# Fitting a minibinder to a DUF3024 domain-containing protein

How can a small protein cover an oily patch without stranding the charges around it? This site on a DUF3024 domain-containing protein from Micrococcaceae mixes hydrophobic side chains with acidic ones, beside a strand whose backbone offers hydrogen bonds.

Target sequence: MNPDLLAHATEFAFDPEGASFGDKEVHHFTVTVARRSADKWAVLWMNRCWNKRTQSWEYESLPSSRTKKFLRNARCSPDEAVWIAAGKPDTLAVMDKTWLDFRAIHALQDANQQ

Starting binder, 88 residues long: GNIRIFFGNHVFEIDREYKDGLAFALYLYTKFSPEQIVKMARELKKAFEENDEDKVKEILRKNGFTDVDDLIEVAKSFVEFLDELEKQ

Folding the sequences together gives this model.
Amino acid sequence: MNPDLLAHATEFAFDPEGASFGDKEVHHFTVTVARRSADKWAVLWMNRCWNKRTQSWEYESLPSSRTKKFLRNARCSPDEAVWIAAGKPDTLAVMDKTWLDFRAIHALQDANQQ
Amino acid sequence: GNIRIFFGNHVFEIDREYKDGLAFALYLYTKFSPEQIVKMARELKKAFEENDEDKVKEILRKNGFTDVDDLIEVAKSFVEFLDELEKQ
Repeated sequence: MNPDLLAHATEFAFDPEGASFGDKEVHHFTVTVARRSADKWAVLWMNRCWNKRTQSWEYESLPSSRTKKFLRNARCSPDEAVWIAAGKPDTLAVMDKTWLDFRAIHALQDANQQ
Repeated sequence: GNIRIFFGNHVFEIDREYKDGLAFALYLYTKFSPEQIVKMARELKKAFEENDEDKVKEILRKNGFTDVDDLIEVAKSFVEFLDELEKQ
């Protein structure tokens, strides 16, 4: 075991169920947990940040413009960030479609090209 | 899906089933030195191998945790997560 691995990790990407990195359109459903400091991490999706109070994805202003209230609600301990992020990819919708919807579309398209 | 772990130019992949172990490990890194974490992991692994749940609770309490009954499964996931990382 290399204990320094996790001490230096800066980012964790959570892919949707059944996906592999590189699958068509998977990046639209990937949720990232990103280190901002040792104990303050952000949960990110499509250039948005998860806000724990509003339970919504919000665009993040420039660092100098971020309020204390925003940071309190948009930053997590790393363990909390992982728990928030783990189930998020499967619940996201892009153009009103989940990852599973896109998989079904891709499977149909592939079958029609046979 | 998998969890991809990024550090420097390297990426590891682990199964999402290890999410609780990962979260616990990251929490420990906010509170303990790497050496303390390795020691705790080694002690927990031995206790789990011996099927000694009372010892698992004792180790957790010694390291400052309360409500240790709720942490047993998380601690098991943590040991398994570290073992999985070592295999890679």

The binder pairs its first strand with the target's strand and lays its first helix alongside, while its second and fourth helices meet the target's N-terminal end. All structures and outcomes here come from scoring computationally predicted interfaces, and no experiment confirms them. Each round makes substitutions in the working design, the best binder so far, and is judged against it.

## 1. The paired strand

What follows from Phe6Val, Leu82Asn and Glu86Asn? The variant scores level with the working design and is set aside. Valine gives up phenylalanine's contact with target Ala13 but keeps the backbone hydrogen bonds to target Thr10 and Glu11, which require no ring. In the binder's fourth helix, both asparagines hydrogen-bond to the backbone of target Met1.

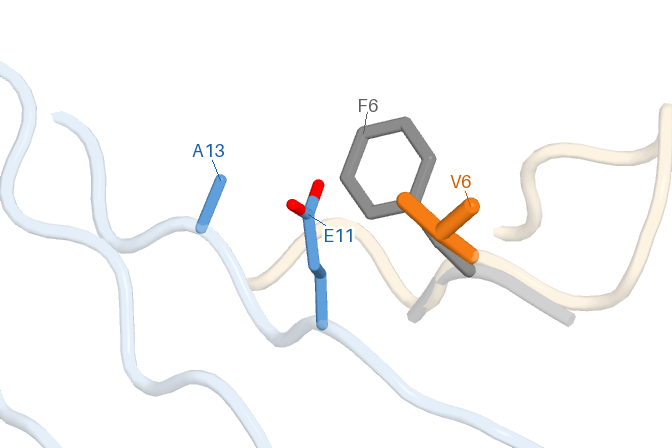
Phe6Val near target Glu11 and Ala13, with the old side chain gray, the new one orange and target residues blue. The close-ups each come from a single predicted structure, whose polar contacts are dashed; the discussion ignores those that don't recur across predictions.

## 2. More hydrophobic surface

How does the binder fare with Arg16Ile, Asp20Trp and Val38Ile? It becomes a poorer predicted binder, so none is kept. Arg16, in its first helix, forms salt bridges with target Glu17 and Asp90 and hydrogen bonds to the target backbone. Isoleucine trades these for contact with target Phe14. That loss probably outweighs the new tryptophan's packing against target Trp83.

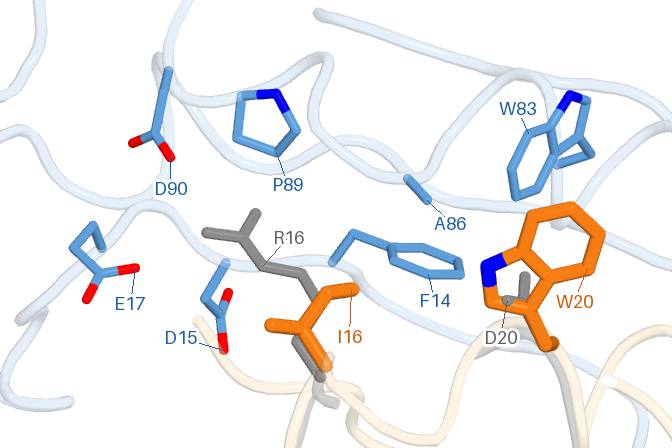
Arg16Ile and Asp20Trp near target Phe14, Glu17, Trp83 and Asp90.

## 3. Smaller relatives

And Arg16Lys, Tyr29His and Leu85Val? The score is essentially unchanged, and the working design stands. Lysine retains only the salt bridge to target Glu17, suggesting that a positive charge supplies much of what this position needs. Histidine reproduces tyrosine's contacts, while valine shifts from target Leu5 and Leu6 to Met1.

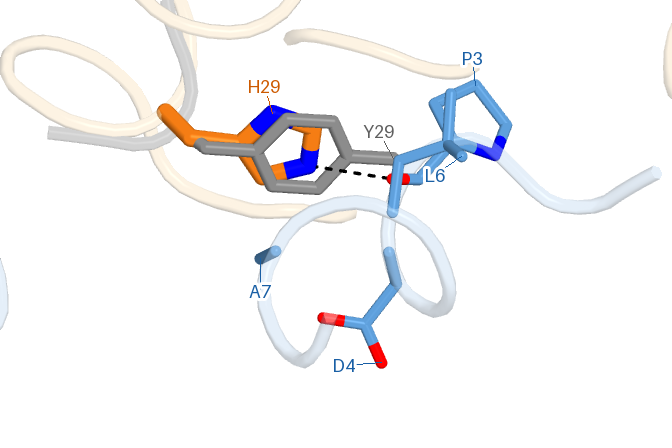
Tyr29His near target Pro3, Leu6 and Ala7.

## 4. Isoleucines in the fourth helix

What do Val74Ile and Leu85Ile do? They give a better predicted binder, and both enter the working design. Binder residue 85 leaves target Leu5 and Leu6 to rest against Met1, with a hydrogen bond between the backbones. That bond may help, although binder Gly1 loses one to target Glu17. Binder residue 74 has no lasting target contact in either form, but could contribute through the fold.

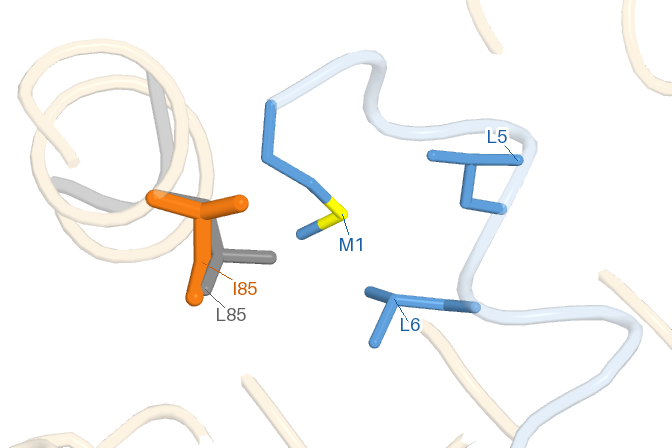
Leu85Ile near target Met1, Leu5 and Leu6.

## 5. Serine and glutamate

Where do Lys19Ser and Tyr29Glu leave the design? About even by the score, so neither is adopted. In the first helix, serine only grazes target Ala86, where lysine packs. Glutamate gains a salt bridge to target Arg35, loses target Leu6, and moves its hydrogen bond from the backbone of target Pro3 to that of Ala7. Gains and losses may cancel.

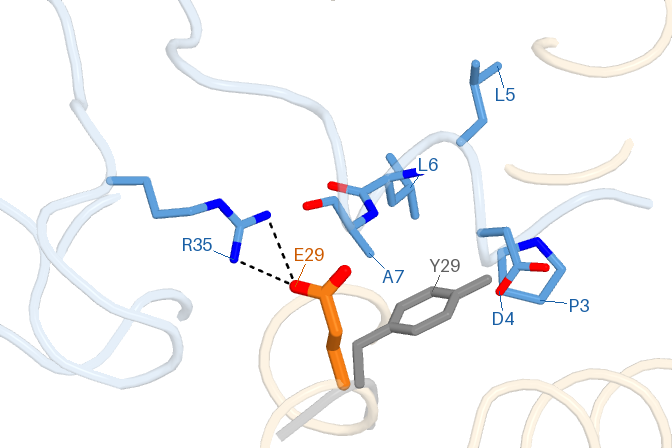
Tyr29Glu near target Pro3, Leu6, Ala7 and Arg35.

## 6. Different shapes

What happens with Ile5Leu, Phe12Tyr, Leu22Phe and Ile74Leu? The variant is inferior by the score and is dropped. Binder residues 5, 12 and 22 keep their partners, but binder Phe6 loses its backbone pairing with target Glu11. Reshaping the side chains around target Phe12 may nudge the strand, though no single substitution can be blamed.

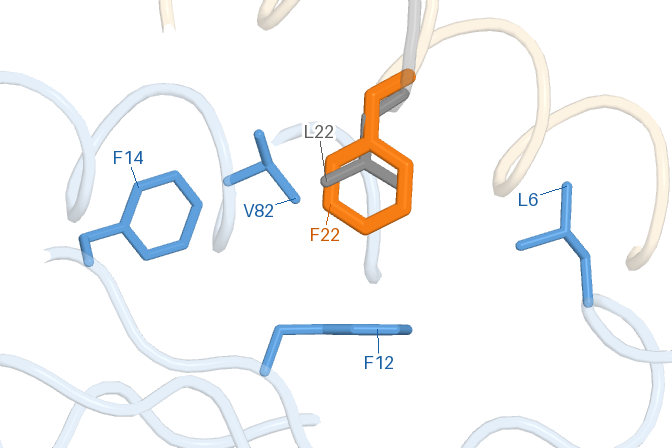
Leu22Phe near target Phe12 and Val82.

## 7. Valines and glutamines

How do Lys19Val, Ile74Gln, Ile85Val and Glu86Gln compare? Together they score below the working design, which stays. Binder Val85 touches target Leu5 and lacks isoleucine's backbone bond to target Met1, although binder Gln86 now leans on that methionine. The missing bond may matter, or a polar residue at binder position 74 may unsettle the fourth helix.

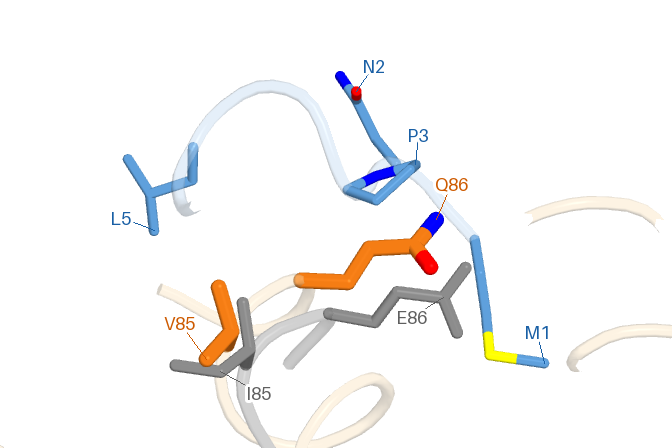
Ile85Val and Glu86Gln near target Met1 and Leu5.

## 8. Along the helices

What comes of Arg16Asn, Leu22Ile, Ala23Lys and Leu82Tyr? A far poorer predicted binder, which is discarded. Short, neutral asparagine loses arginine's salt bridges and hydrogen bonds, echoing round 2. Binder residues 22 and 23 also both lose target Val82. The large drop plausibly reflects damage to the first helix's polar and hydrophobic contacts at once.

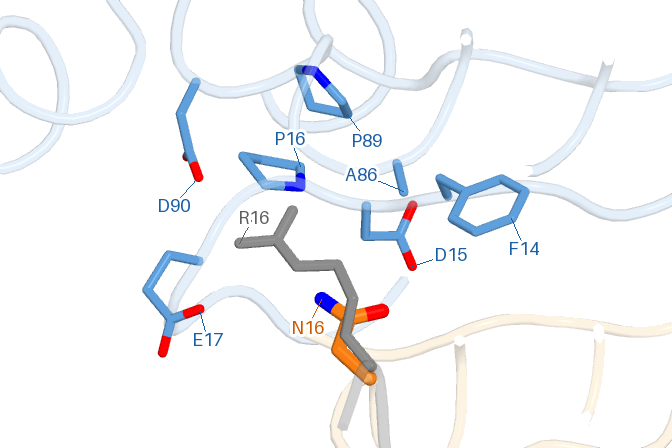
Arg16Asn near target Asp15, Glu17, Ala86 and Asp90.

## 9. Redistributing charge

What about Glu13Gln, Leu22Arg, Leu26Phe and Tyr27Glu? This set scores far below the working design and is rejected. The variant cannot be placed reliably on the target, so only the old contacts guide us. Binder Leu22 and Leu26 both cover target Phe12, where burying arginine should be costly. The new glutamate might also repel target Asp79, the tyrosine's partner.

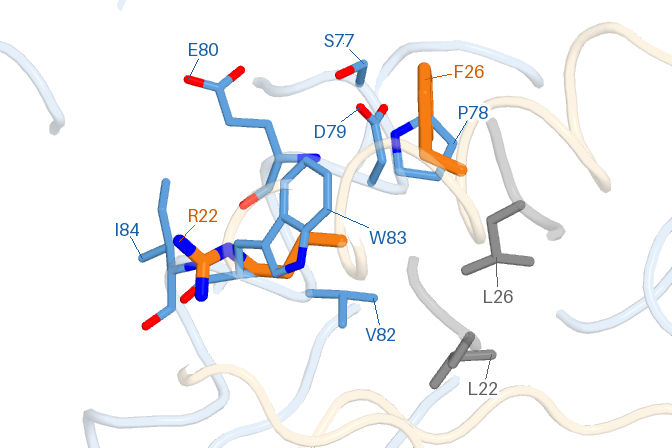
Leu26Phe and Leu22Arg, overlaid on the working design's pose, near target Pro78, Asp79 and Val82.

## 10. Strand, helix and tail

How does the design respond to Arg4Tyr, Ala23Asn and Gln88Ile? It is inferior by the score, and nothing carries forward. On the first strand, tyrosine replaces a salt bridge to target Asp15 with a hydrogen bond and loses target Phe21. Asparagine bonds to the backbone of target Asp79 but forfeits alanine's packing there and against target Val82 and Trp83. Either loss could explain the result.

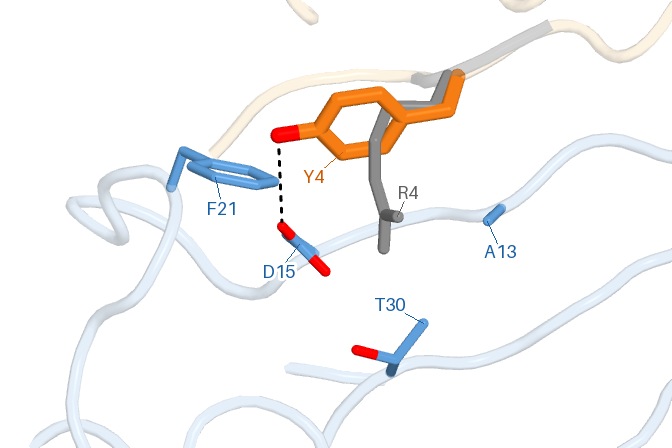
Arg4Tyr near target Ala13, Asp15 and Phe21.

## 11. The end of the first helix

What do Phe12Tyr, Tyr29Leu and Thr30Arg bring? The variant is superior by the score and becomes the working design. Arginine keeps threonine's contact with target Pro78, adds Ser77 and forms a salt bridge with Asp79. Leucine still covers target Leu6 and Ala7, without tyrosine's hydrogen bond, while binder Tyr12 merely brushes target Leu5. The new charge pair is an attractive explanation, but is not tested alone.

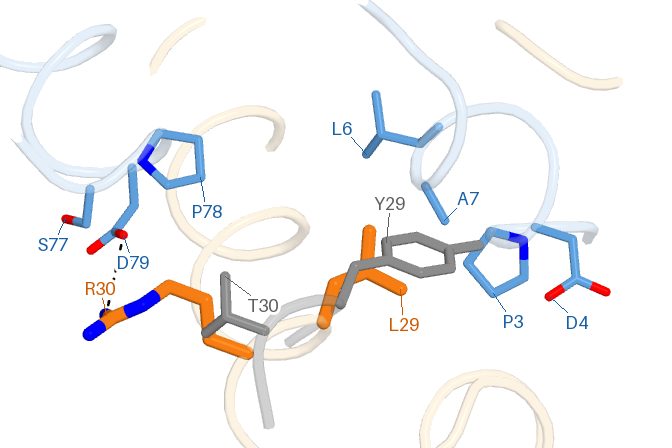
Tyr29Leu and Thr30Arg near target Leu6, Ala7, Pro78 and Asp79.

## 12. Revisiting position 29

What if Leu29Tyr is combined with Glu80Ser? The pair yields a poorer predicted binder and is not kept. Tyrosine regains its bond to the backbone of target Pro3 but loses Ala7, and binder Leu22 parts from target Leu6. Since binder residue 80 makes no steady target contact, leucine seems the better fit at 29, though serine could affect the fold.

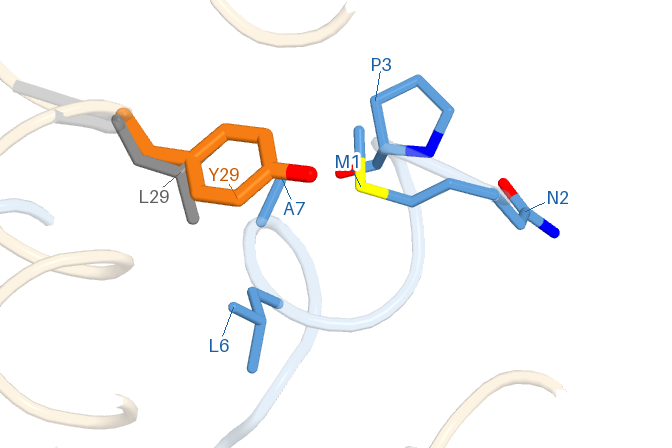
Leu29Tyr near target Pro3, Leu6 and Ala7.

## 13. Flexible side chains

How do Phe6Met and Leu82Met perform? They roughly tie with the working design, which remains. Binder Met6 gains contact with target Ala13 but loses backbone bonding to Thr10, and binder residue 82 moves from target Met1 to Pro3. The exchanges appear to balance.

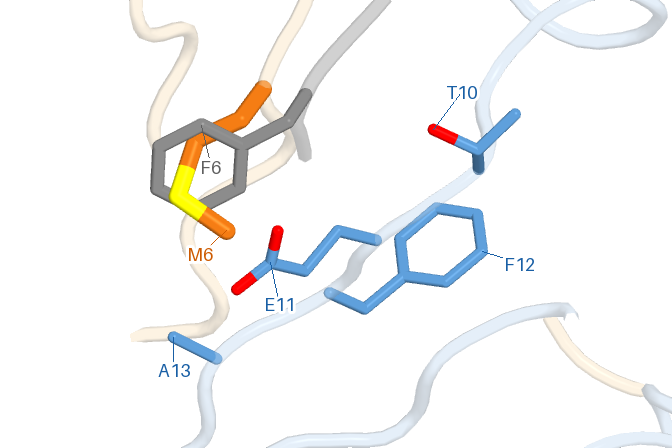
Phe6Met near target Thr10, Glu11 and Ala13.

## 14. Prolines in and out

What is the effect of Glu13Pro, Lys19Ser, Pro34Val and Val38Ala? The variant scores above the working design and replaces it. Proline removes a negative charge from the binder's second strand near target Asp15, probably easing repulsion. In the second helix, binder Val34 reaches target Pro3 as well as Asp4, while binder Ala38 largely withdraws from that proline. Serine again loosens contact with target Ala86. The credit cannot be divided among them.

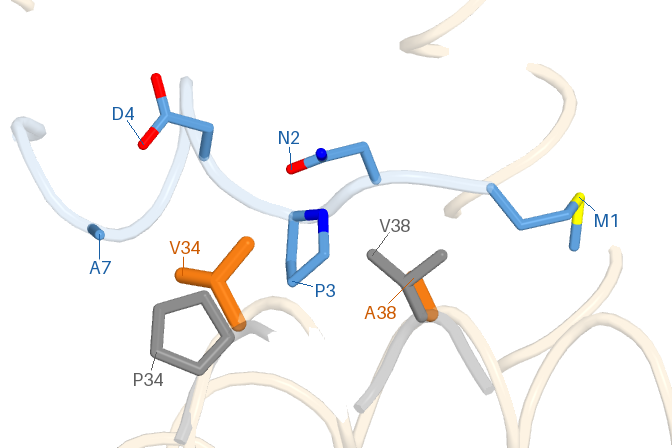
Pro34Val and Val38Ala near target Pro3 and Asp4.

## 15. Aromatic rings

Where do Arg4Phe, Phe7Tyr, Asp20Val and Arg30Tyr lead? To a design far inferior by the score, which is abandoned. The two arginines take with them salt bridges to target Asp15, Asp39 and Asp79. Their replacements touch target Asp15 and Asp39 but offer no countercharge, a likely cause of the drop. Binder Tyr7 adds contact with target His8 without rescuing the variant.

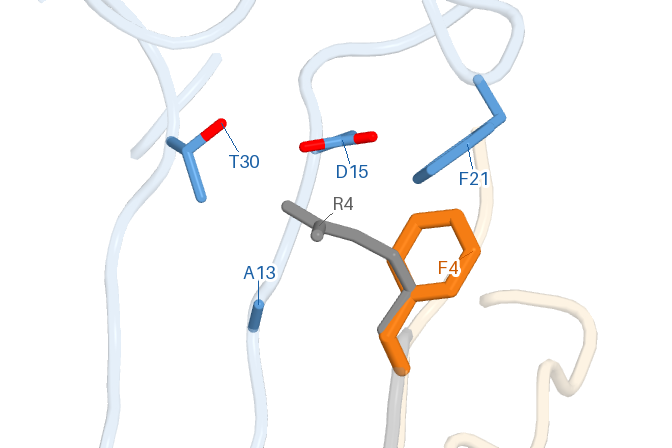
Arg4Phe near target Ala13, Asp15 and Phe21.

## 16. One carbon less, one more

What changes with Ala25Gly and Asp83Glu? The score holds about steady, and the working design is retained. Binder residue 25 only skims target Leu6 in either form, and either acid at 83 lies against target Met1. Binder Val34 loses target Asp4 at no evident net cost.

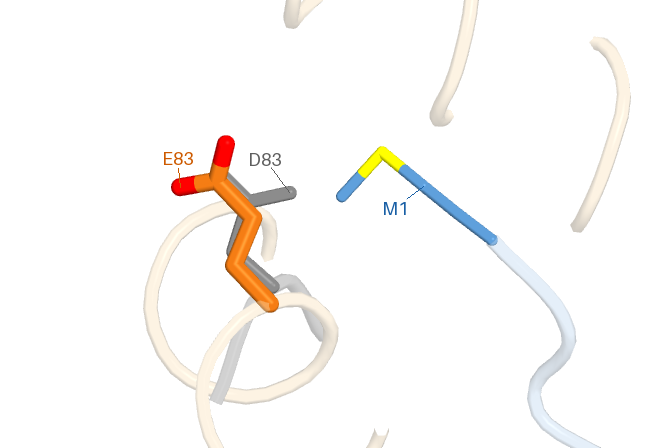
Asp83Glu near target Met1.

## What the predictions favor

The best design comes from round 14 and is a far better predicted binder than the start, with a confidently modelled interface. It carries Phe12Tyr, Glu13Pro, Lys19Ser, Tyr29Leu, Thr30Arg, Pro34Val, Val38Ala, Val74Ile and Leu85Ile.

Final sequence: GNIRIFFGNHVYPIDREYSDGLAFALYLLRKFSVEQIAKMARELKKAFEENDEDKVKEILRKNGFTDVDDLIEIAKSFVEFLDEIEKQ

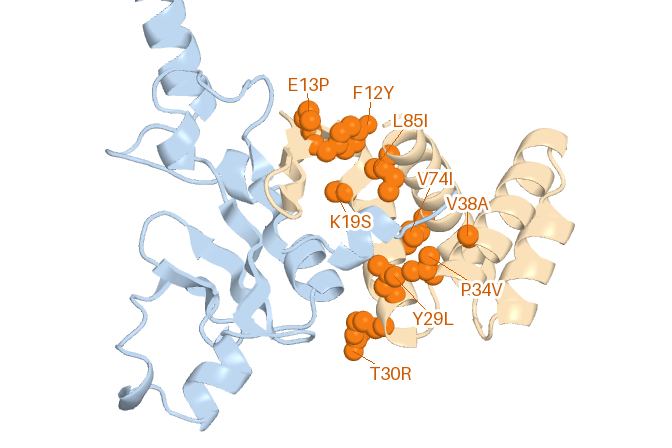
The final complex, with the target pale blue, the binder pale orange and side chains that differ from the start as orange spheres.

So what does this target want? Because substitutions come in groups, each preference is an inference. The predictions favor a first strand paired with the target's backbone, tolerating several hydrophobic side chains at binder position 6. Beside it, they favor leucines at 22, 26 and 29 and a small alanine at 23, together covering target Leu6, Phe12, Pro78, Val82 and Trp83. The second and fourth helices enclose target Met1 and Pro3, with branched hydrophobic residues at binder positions 34 and 85 accompanying gains.

Around that core, the predictions favor positive charge: binder Arg4 for target Asp15, arginine or lysine at 16 for target Glu17, and binder Arg30 for target Asp39 and Asp79. They disfavor neutral replacements for those arginines, an acid at binder position 13, and bulkier or polar side chains at 22 and 23.